# Antibody Fv designs against a KaiB family protein

The target was a circadian clock KaiB family protein from Longimicrobium sp.: MHPHAPASPPDARPEVHLRLFVAGNAPNSLAALRSLRTLQEELEAGPVRVCVEVVDVAVDPAPALRDGVVVTPTLLRAEAPGVRVLGNLSDAAAVRNALKL

The starting Fv, numbered sequentially within VH and VL: VH: DVQLQESGPSLVKPSQTLSLTCSVTGDSVSDNDWSWIRKFPGNRLEYMGYVKDDGSAEYNPSLKSRISITRDTSKNQYYLDLNSVTTEDTATYYCANYMFGYWGQGTLVTVSA VL: DIVLTQSPATLSVTPGNSVSLSCRASQSISFLLHWYQQKSHESPRLLIKFAKLRASGIPSRFSGSGSGTDFTLSINSVETEDFGMYFCQQLDTDPTTFGGGTKLEIK

Structure prediction before any mutation:
């Protein structure tokens, strides 16, 4: 980056880190992932920046053990894993309410 | 351990129907969604469609007028029918699960007069 | 349909060196991208799921990065068994589509 070139303005919005736990080749994983992508777009139009991480528990179960995830799909706030949504993500309003967004 | 195997003719004449079978072992056809994909000469891959666990199917719109994907749960197989083929349908045809973690070996089908 | 443009078309590398393969989407697909390897006369092998997640049994020298429209597959210290074709696939919007591929060959 060139000195004194205008940096992109820092995005001062609070950052939300979401983690979605999925199970391998389960048929509903793609639907949940597409719902999460849509949710991310909607939230980023508002007062927060949203960072998303996907964890496949069939490949690496350790993060699920640390966060106490026993069912997939589960979507949670990485900073506060008790703030979570279990099951399908098709009801966007319910997901936002459960994640306090 | 899931395995998929394509079978069917290697040569089909123009205007005929291309019919392929995918045999599935290590999983039940009724417990997953199952896809067909083809690879043209020149390495272009095209997703064709899938049959769902409830027996309904969804197709690539580019093929919708001439494709049918069905299944037979008693034989643990699913099928591709592609009608009115032309030489441009010459390709290697693959079966795969919907999440694309398991693929068959592929079968080359040549459409030629 | 979403177009995936892979570059370069061919990449020549000496075993032991590292490479990066590019996949660019015609519109944002967020993280919904898979990477495949396909060797001669074999079926595609899923390497990377959802941009960054290694599939089961894939060596750690393979890694994926990127989000939105620009994605990269990195192979750290290429091995002789790694030569072949590499494809990206978007799963964001039906119909799912594939890139045109990158051929990785020995220099």
């Amino acid at each position: 980056m060139h000195p004194h070139a205008p940096a992109s303005p820092p995005d001062a919005r609070p950052e939300v880190h979401l983690r979605l736990f999925v199970a391998g080749n389960a048929p509903n994983s793609l639907a949940a992932l597409r719902s999460l992508r849509t949710l991310q777009e909607e939230l980023e139009a508002g007062p927060v920046r949203v960072c998303v991480e996907v964890v496949d528990v069939a490949v690496d179960p350790a993060p699920a053990l640390r966060d106490g995830v026993v069912v997939t799909p589960t979507l949670l706030r990485a900073e506060a894993p008790g703030v979570r949504v279990l099951g399908n993500l098709s009801d966007a309003a319910a997901v936002r309410n459960a994640l306090k967004l | 351990d899931v395995q998929l195997q394509e079978s069917g003719p290697s040569l089909v004449k123009p205007s005929q129907t291309l019919s392929l079978t995918c045999s599935v072992t290590g999983d039940s056809v009724s417990d997953n969604d199952w896809s067909w994909i083809r690879k043209f000469p020149g390495n272009r891959l095209e997703y064709m469609g899938y049959v769902k666990d409830d027996g309904s199917a969804e197709y690539n719109p580019s093929l919708k007028s001439r494709i049918s994907i069905t299944r037979d749960t008693s034989k643990n197989q699913y099928y591709l029918d592609l009608n009115s083929v032309t030489t441009e349908d010459t390709a290697t045809y693959y079966c795969a699960n919907y999440m694309f973690g398991y693929w068959g070996q592929g079968t080359l089908v040549t459409v030629s007069a | 349909d979403i177009v995936l443009t892979q570059s370069p078309a061919t990449l020549s590398v000496t075993p032991g060196n590292s490479v990066s393969l590019s996949c660019r989407a015609s519109q944002s697909i967020s993280f919904l991208l898979h990477w495949y390897q396909q060797k001669s006369h074999e079926s595609p092998r899923l390497l990377i799921k959802f941009a960054k997640l290694r599939a089961s049994g894939i060596p750690s020298r393979f890694s994926g990065s990127g989000s939105g429209t620009d994605f990269t597959l990195s192979i750290n210290s290429v091995e002789t068994e790694d030569f072949g074709m590499y494809f990206c696939q978007q799963l964001d919007t039906d119909p799912t589509t594939f890139g045109g591929g990158t051929k990785l060959e020995i220099k």

All structures and binding outcomes here were computed, not measured.

## VH Asp33 to Ile, VH Tyr102 to Phe, VL Asp94 to Tyr

VH Asp33 and VH Tyr102 grazed the target's Pro27 and Asn25, respectively, while VL Asp94 formed a salt bridge with its Arg34. Predicted binding was sharply reduced against the starting design, which remained the reference. No reliable placement emerged. Removing the charge opposite Arg34 was a plausible cause, though not an isolated one.

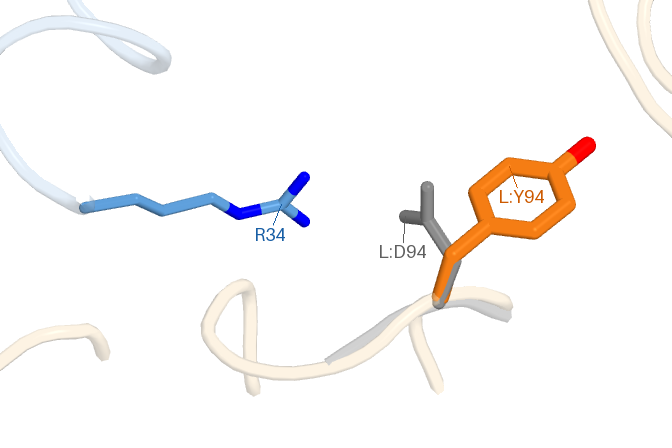
VL Asp94 to Tyr near target Arg34, overlaid on the reference pose, with the old side chain gray, the new one orange and target residues blue. These views use one predicted model apiece and draw its polar contacts as dashes; only those that persist from model to model count as bonds in the text.

## VH Tyr98 to Phe, VL Leu32 to Phe, VL Leu53 to Tyr

VH Tyr98 rested against target Leu30, VL Leu32 against Leu33, Arg34 and Arg37, and VL Leu53 against Asp56. The design was predicted to bind far worse, and its position was uncertain. Rings in place of the leucines may have crowded the interface.

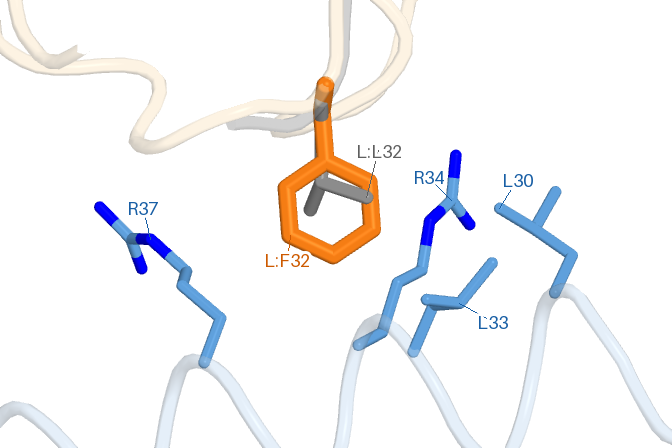
VL Leu32 to Phe beside target Leu30, Leu33, Arg34 and Arg37.

## VH Tyr98 to Asp, VH Met99 to Ala, VL Ser28 to Ala

Both CDR-H3 residues touched target Leu30, and VH Met99 also reached Asn25. VL Ser28 made a backbone hydrogen bond with Arg37. The modelled interaction got much weaker, leaving no dependable pose. Trimming the methionine and putting a charge beside a leucine may both have hurt.

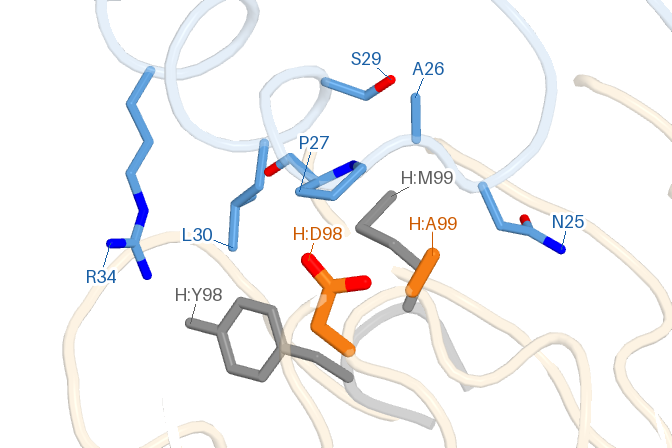
VH Met99 to Ala and VH Tyr98 to Asp near target Asn25, Pro27 and Leu30.

## VH Gly101 to Leu, VL Ser30 to Asp, VL Asp94 to Met

VH Gly101 brushed target Asn25. VL Ser30 lay against Arg37 and hydrogen-bonded to Gln40, and VL Asp94 paired with Arg34. These edits were predicted to diminish binding greatly. The complex was too uncertain to interpret, although the partner for Arg34 had again been removed.

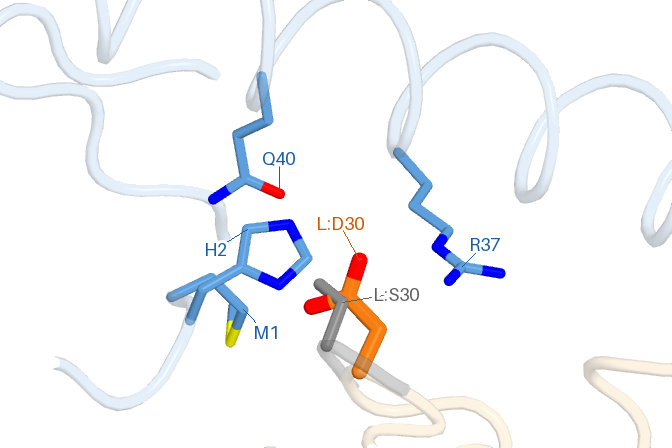
VL Ser30 to Asp near target Arg37 and Gln40.

## VL Phe31 to Ile, VL Leu53 to Glu, VL Ser56 to Met

VL Phe31 spanned the target's helical Leu33, Leu36 and Arg37 and its strand residues Val52 and Val54. VL Leu53 touched Asp56, and VL Ser56 skimmed Val59. Predicted binding was heavily reduced, with no trustworthy pose. Isoleucine may have underfilled this largely nonpolar patch, and glutamate may have repelled Asp56.

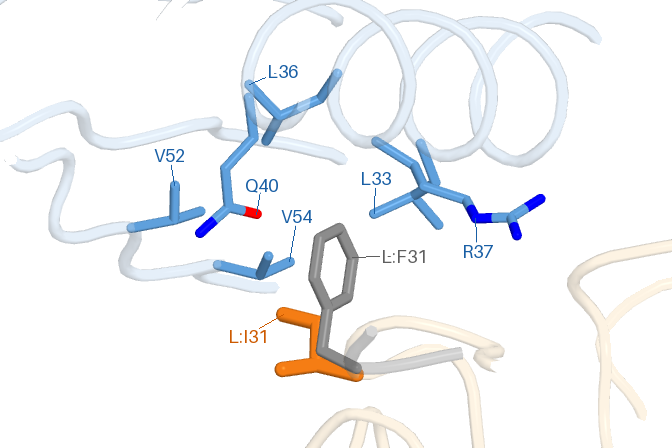
VL Phe31 to Ile among target Leu33, Leu36, Arg37, Val52 and Val54.

## VH Tyr102 to Glu, VL Leu32 to Phe, VL Leu53 to Phe

VH Tyr102 sat at the edge of target Asn25, VL Leu32 against the Leu33 to Arg37 stretch of helix, and VL Leu53 by Asp56. The design was predicted to bind far more weakly and could not be placed reliably. Both leucines had again become aromatic, so crowding remained a possible explanation.

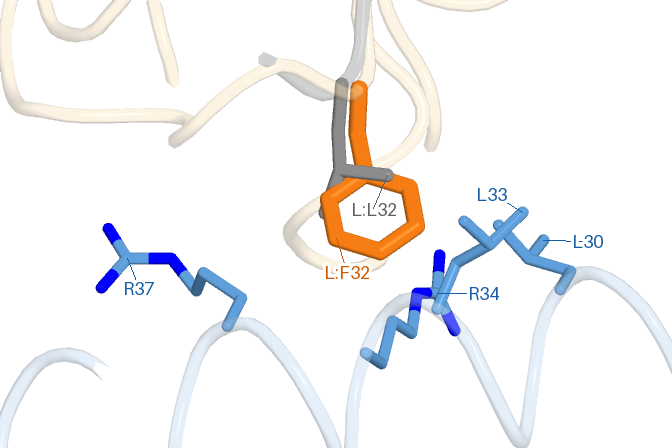
VL Leu32 to Phe, overlaid on the reference pose, beside target Leu30, Leu33, Arg34 and Arg37.

## VL Ser30 to Gly

This CDR-L1 serine contacted target Arg37 and hydrogen-bonded to Gln40. Predicted binding was improved, and the design became the reference. Glycine only grazed Arg37 and lost the hydrogen bond, so contacts did not explain the gain. Its backbone freedom may have helped the loop settle.

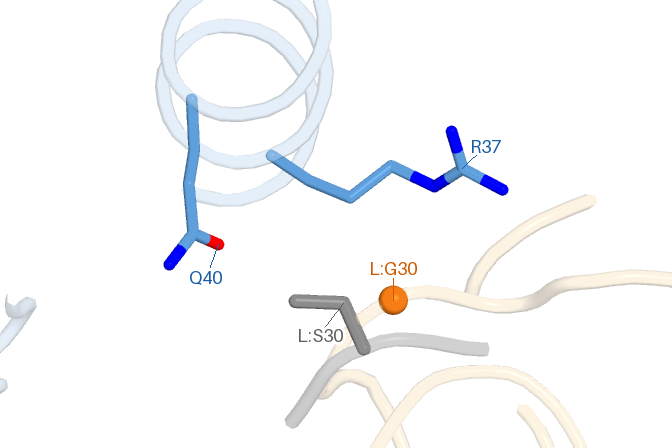
VL Ser30 to Gly beside target Arg37 and Gln40.

## VH Asp31 to Ser, VH Asp53 to Asn

Both aspartates lightly touched target Pro27. Predicted binding was essentially unchanged, and the reference stayed. Neither replacement held a steady contact, and VL Phe31 lost touch with Val52 and Val54. The two charges seemed to contribute little here.

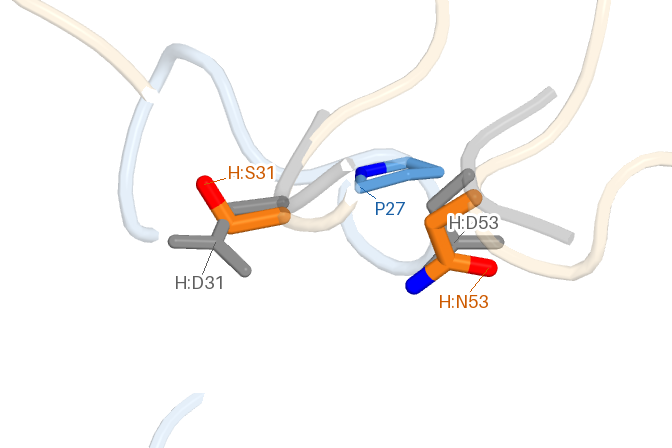
VH Asp31 to Ser and VH Asp53 to Asn near target Pro27.

## VH Asn32 to Gly, VH Asp33 to Met, VL Ser28 to Tyr

In the reference, VH Asn32 skimmed target Asn25 and Pro27, VH Asp33 had no steady contact, and VL Ser28 made its backbone hydrogen bond with Arg37. The edits were predicted to boost binding and were carried forward.

VH Gly32 stayed peripheral, but VH Met33 lay against Pro27 and Leu30 and hydrogen-bonded to Asn25 through its backbone. VH Tyr98 also gained a backbone bond with Asn25, while VL Tyr28 covered Arg37 and Glu41. Methionine plausibly suited the nonpolar proline and leucine better than aspartate, though no edit could be credited alone.

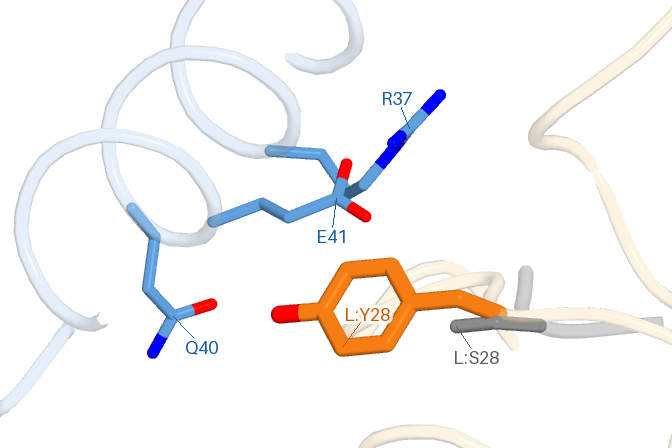
VL Ser28 to Tyr beside target Arg37, Gln40 and Glu41.

## VH Tyr98 to Gly, VL Leu53 to Gly

VH Tyr98 leaned on target Leu30 and made a backbone bond with Asn25, while VL Leu53 now only brushed Val54. The modelled interaction got stronger, making this the reference.

VH Gly98 kept the Asn25 bond but left Leu30. VL Gly53 had no steady contact, and the salt bridge from VL Lys49 to Asp56 disappeared. Lost contacts could not explain a gain, but with VH Met33 already covering Leu30, shedding bulk may have eased the fit.

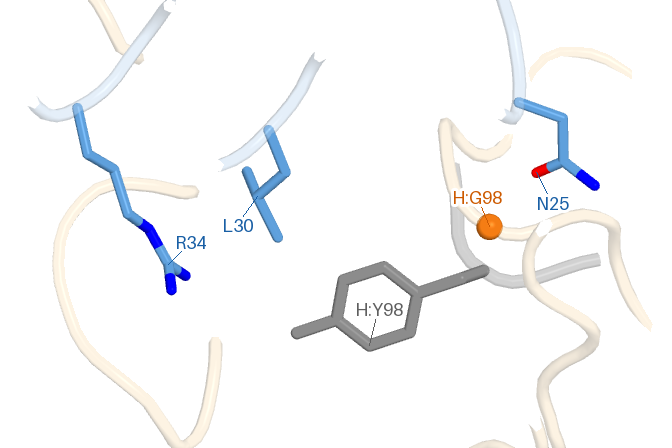
VH Tyr98 to Gly near target Asn25, Leu30 and Arg34.

## VH Gly32 to Thr, VL Phe50 to Leu, VL Asp94 to Asn

VH Gly32 grazed the target's Asn25, Ala26 and Pro27. VL Phe50 bridged Leu33 and Val54, and VL Asp94 paired with Arg34. Predicted binding was greatly reduced, and no credible pose remained. Asparagine kept aspartate's shape without its charge, again suggesting that the salt bridge mattered, although the other edits could also have been responsible.

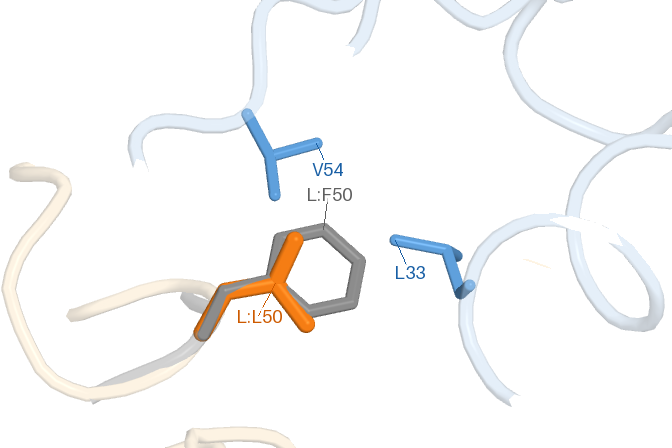
VL Phe50 to Leu, overlaid on the reference pose, beside target Leu33 and Val54.

## VH Gly32 to Asn, VH Gly98 to Tyr, VL Tyr28 to Ser

These edits restored starting residues. VH Gly32 skimmed the target's Asn25 loop, VH Gly98 bonded to Asn25, and VL Tyr28 covered Arg37 and Glu41 while hydrogen-bonding to Gln40. The design was predicted to bind worse.

VH Asn32 met Asn25, VH Tyr98 traded its Asn25 bond for Leu30, and VL Ser28 kept only a backbone bond with Arg37. VH Met33 lost Leu30 and its bond to the Asn25 backbone, suggesting that larger neighbours displaced it.

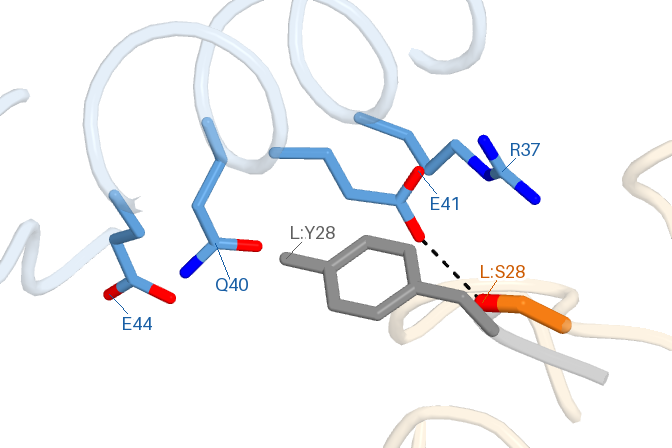
VL Tyr28 to Ser near target Arg37, Gln40, Glu41 and Glu44.

## VH Met99 to Thr, VL Phe31 to Ser, VL Asp94 to Trp

VH Met99 made a backbone bond with target Asn25, VL Phe31 filled the patch between helix and strand, and VL Asp94 engaged Arg34. The modelled interaction got far weaker, with no dependable placement. Losing both the ring's nonpolar cover and the salt bridge was the likely cost.

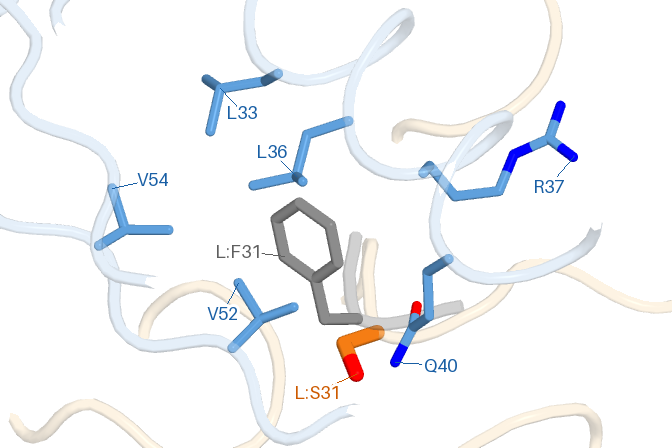
VL Phe31 to Ser, overlaid on the reference pose, among target Leu33, Leu36, Arg37, Val52 and Val54.

## VL Lys49 to Leu, VL Asp92 to Asn

The framework residue VL Lys49 only just reached target Asp56. VL Asp92 formed a salt bridge with Arg37 and a backbone bond with Arg34. The pair was predicted to diminish binding sharply.

VL Leu49 had no steady contact. VL Asn92 kept the Arg34 bond but offered Arg37 only a neutral hydrogen bond, and VL Tyr28 lost its bond to Gln40. The missing salt bridge was the likelier cause, though it was not tested alone.

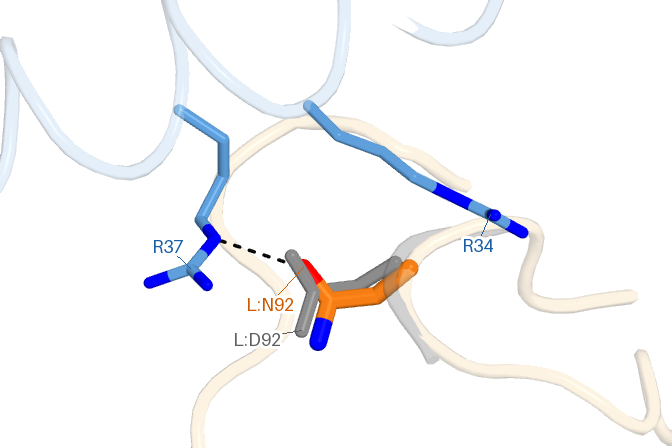
VL Asp92 to Asn beside target Arg34 and Arg37.

## VH Asp31 to Tyr, VH Lys52 to Pro, VL Leu32 to Ile

VH Asp31 brushed target Asn25, VH Lys52 brushed Pro27, and VL Leu32 sat against Leu33, Arg34 and Arg37. The design was predicted to bind more weakly than the reference. Every replacement kept the same partners, so contacts gave no explanation. Proline or the beta-branched isoleucine may have strained a loop.

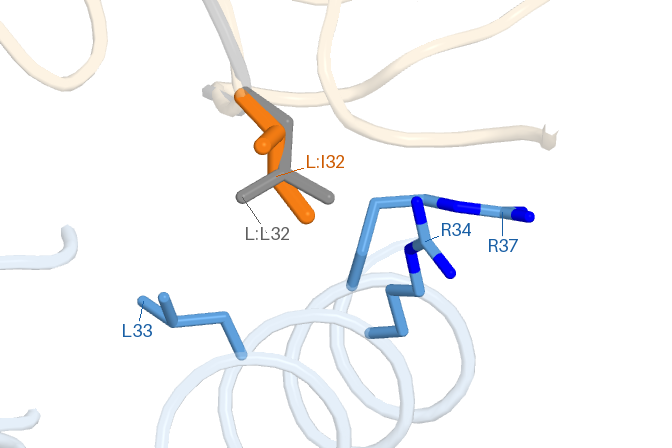
VL Leu32 to Ile beside target Leu33, Arg34 and Arg37.

## The final design and what the predictions favored

The best design carried VH Gly32, Met33 and Gly98 with VL Tyr28, Gly30 and Gly53. It had a confidently modelled interface and was predicted to bind far more tightly than the start.

Its sequence was: VH: DVQLQESGPSLVKPSQTLSLTCSVTGDSVSDGMWSWIRKFPGNRLEYMGYVKDDGSAEYNPSLKSRISITRDTSKNQYYLDLNSVTTEDTATYYCANGMFGYWGQGTLVTVSA VL: DIVLTQSPATLSVTPGNSVSLSCRASQYIGFLLHWYQQKSHESPRLLIKFAKGRASGIPSRFSGSGSGTDFTLSINSVETEDFGMYFCQQLDTDPTTFGGGTKLEIK

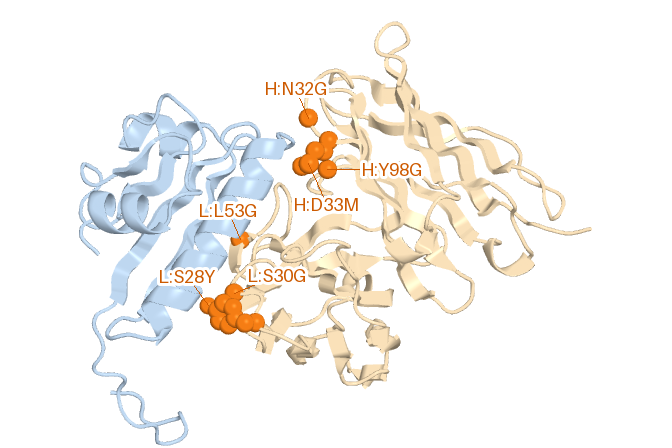
The final complex, with the target pale blue, the binder pale orange and side chains that differ from the start as orange spheres.

The predictions favored acidic residues at VL 92 and VL 94, facing target Arg37 and Arg34. They favored aromatic cover from VL Phe31 and VL Phe50 over the patch around Leu33 and Val54, leucine at VL 32 against the helix, and tyrosine at VL 28 reaching Arg37, Gln40 and Glu41.

On the VH side, they favored a flexible nonpolar side chain, Met33, over target Pro27 and Leu30, with backbone hydrogen bonds to Asn25 from VH 33, 98 and 99. Glycine suited VH 32, VH 98, VL 30 and VL 53.

The edits to avoid were those that neutralized either VL aspartate, shrank either phenylalanine, put rings at VL 32 or VL 53, or crowded VH Met33. Only VL Ser30 to Gly was tested alone, so the other preferences were inferred from combined edits.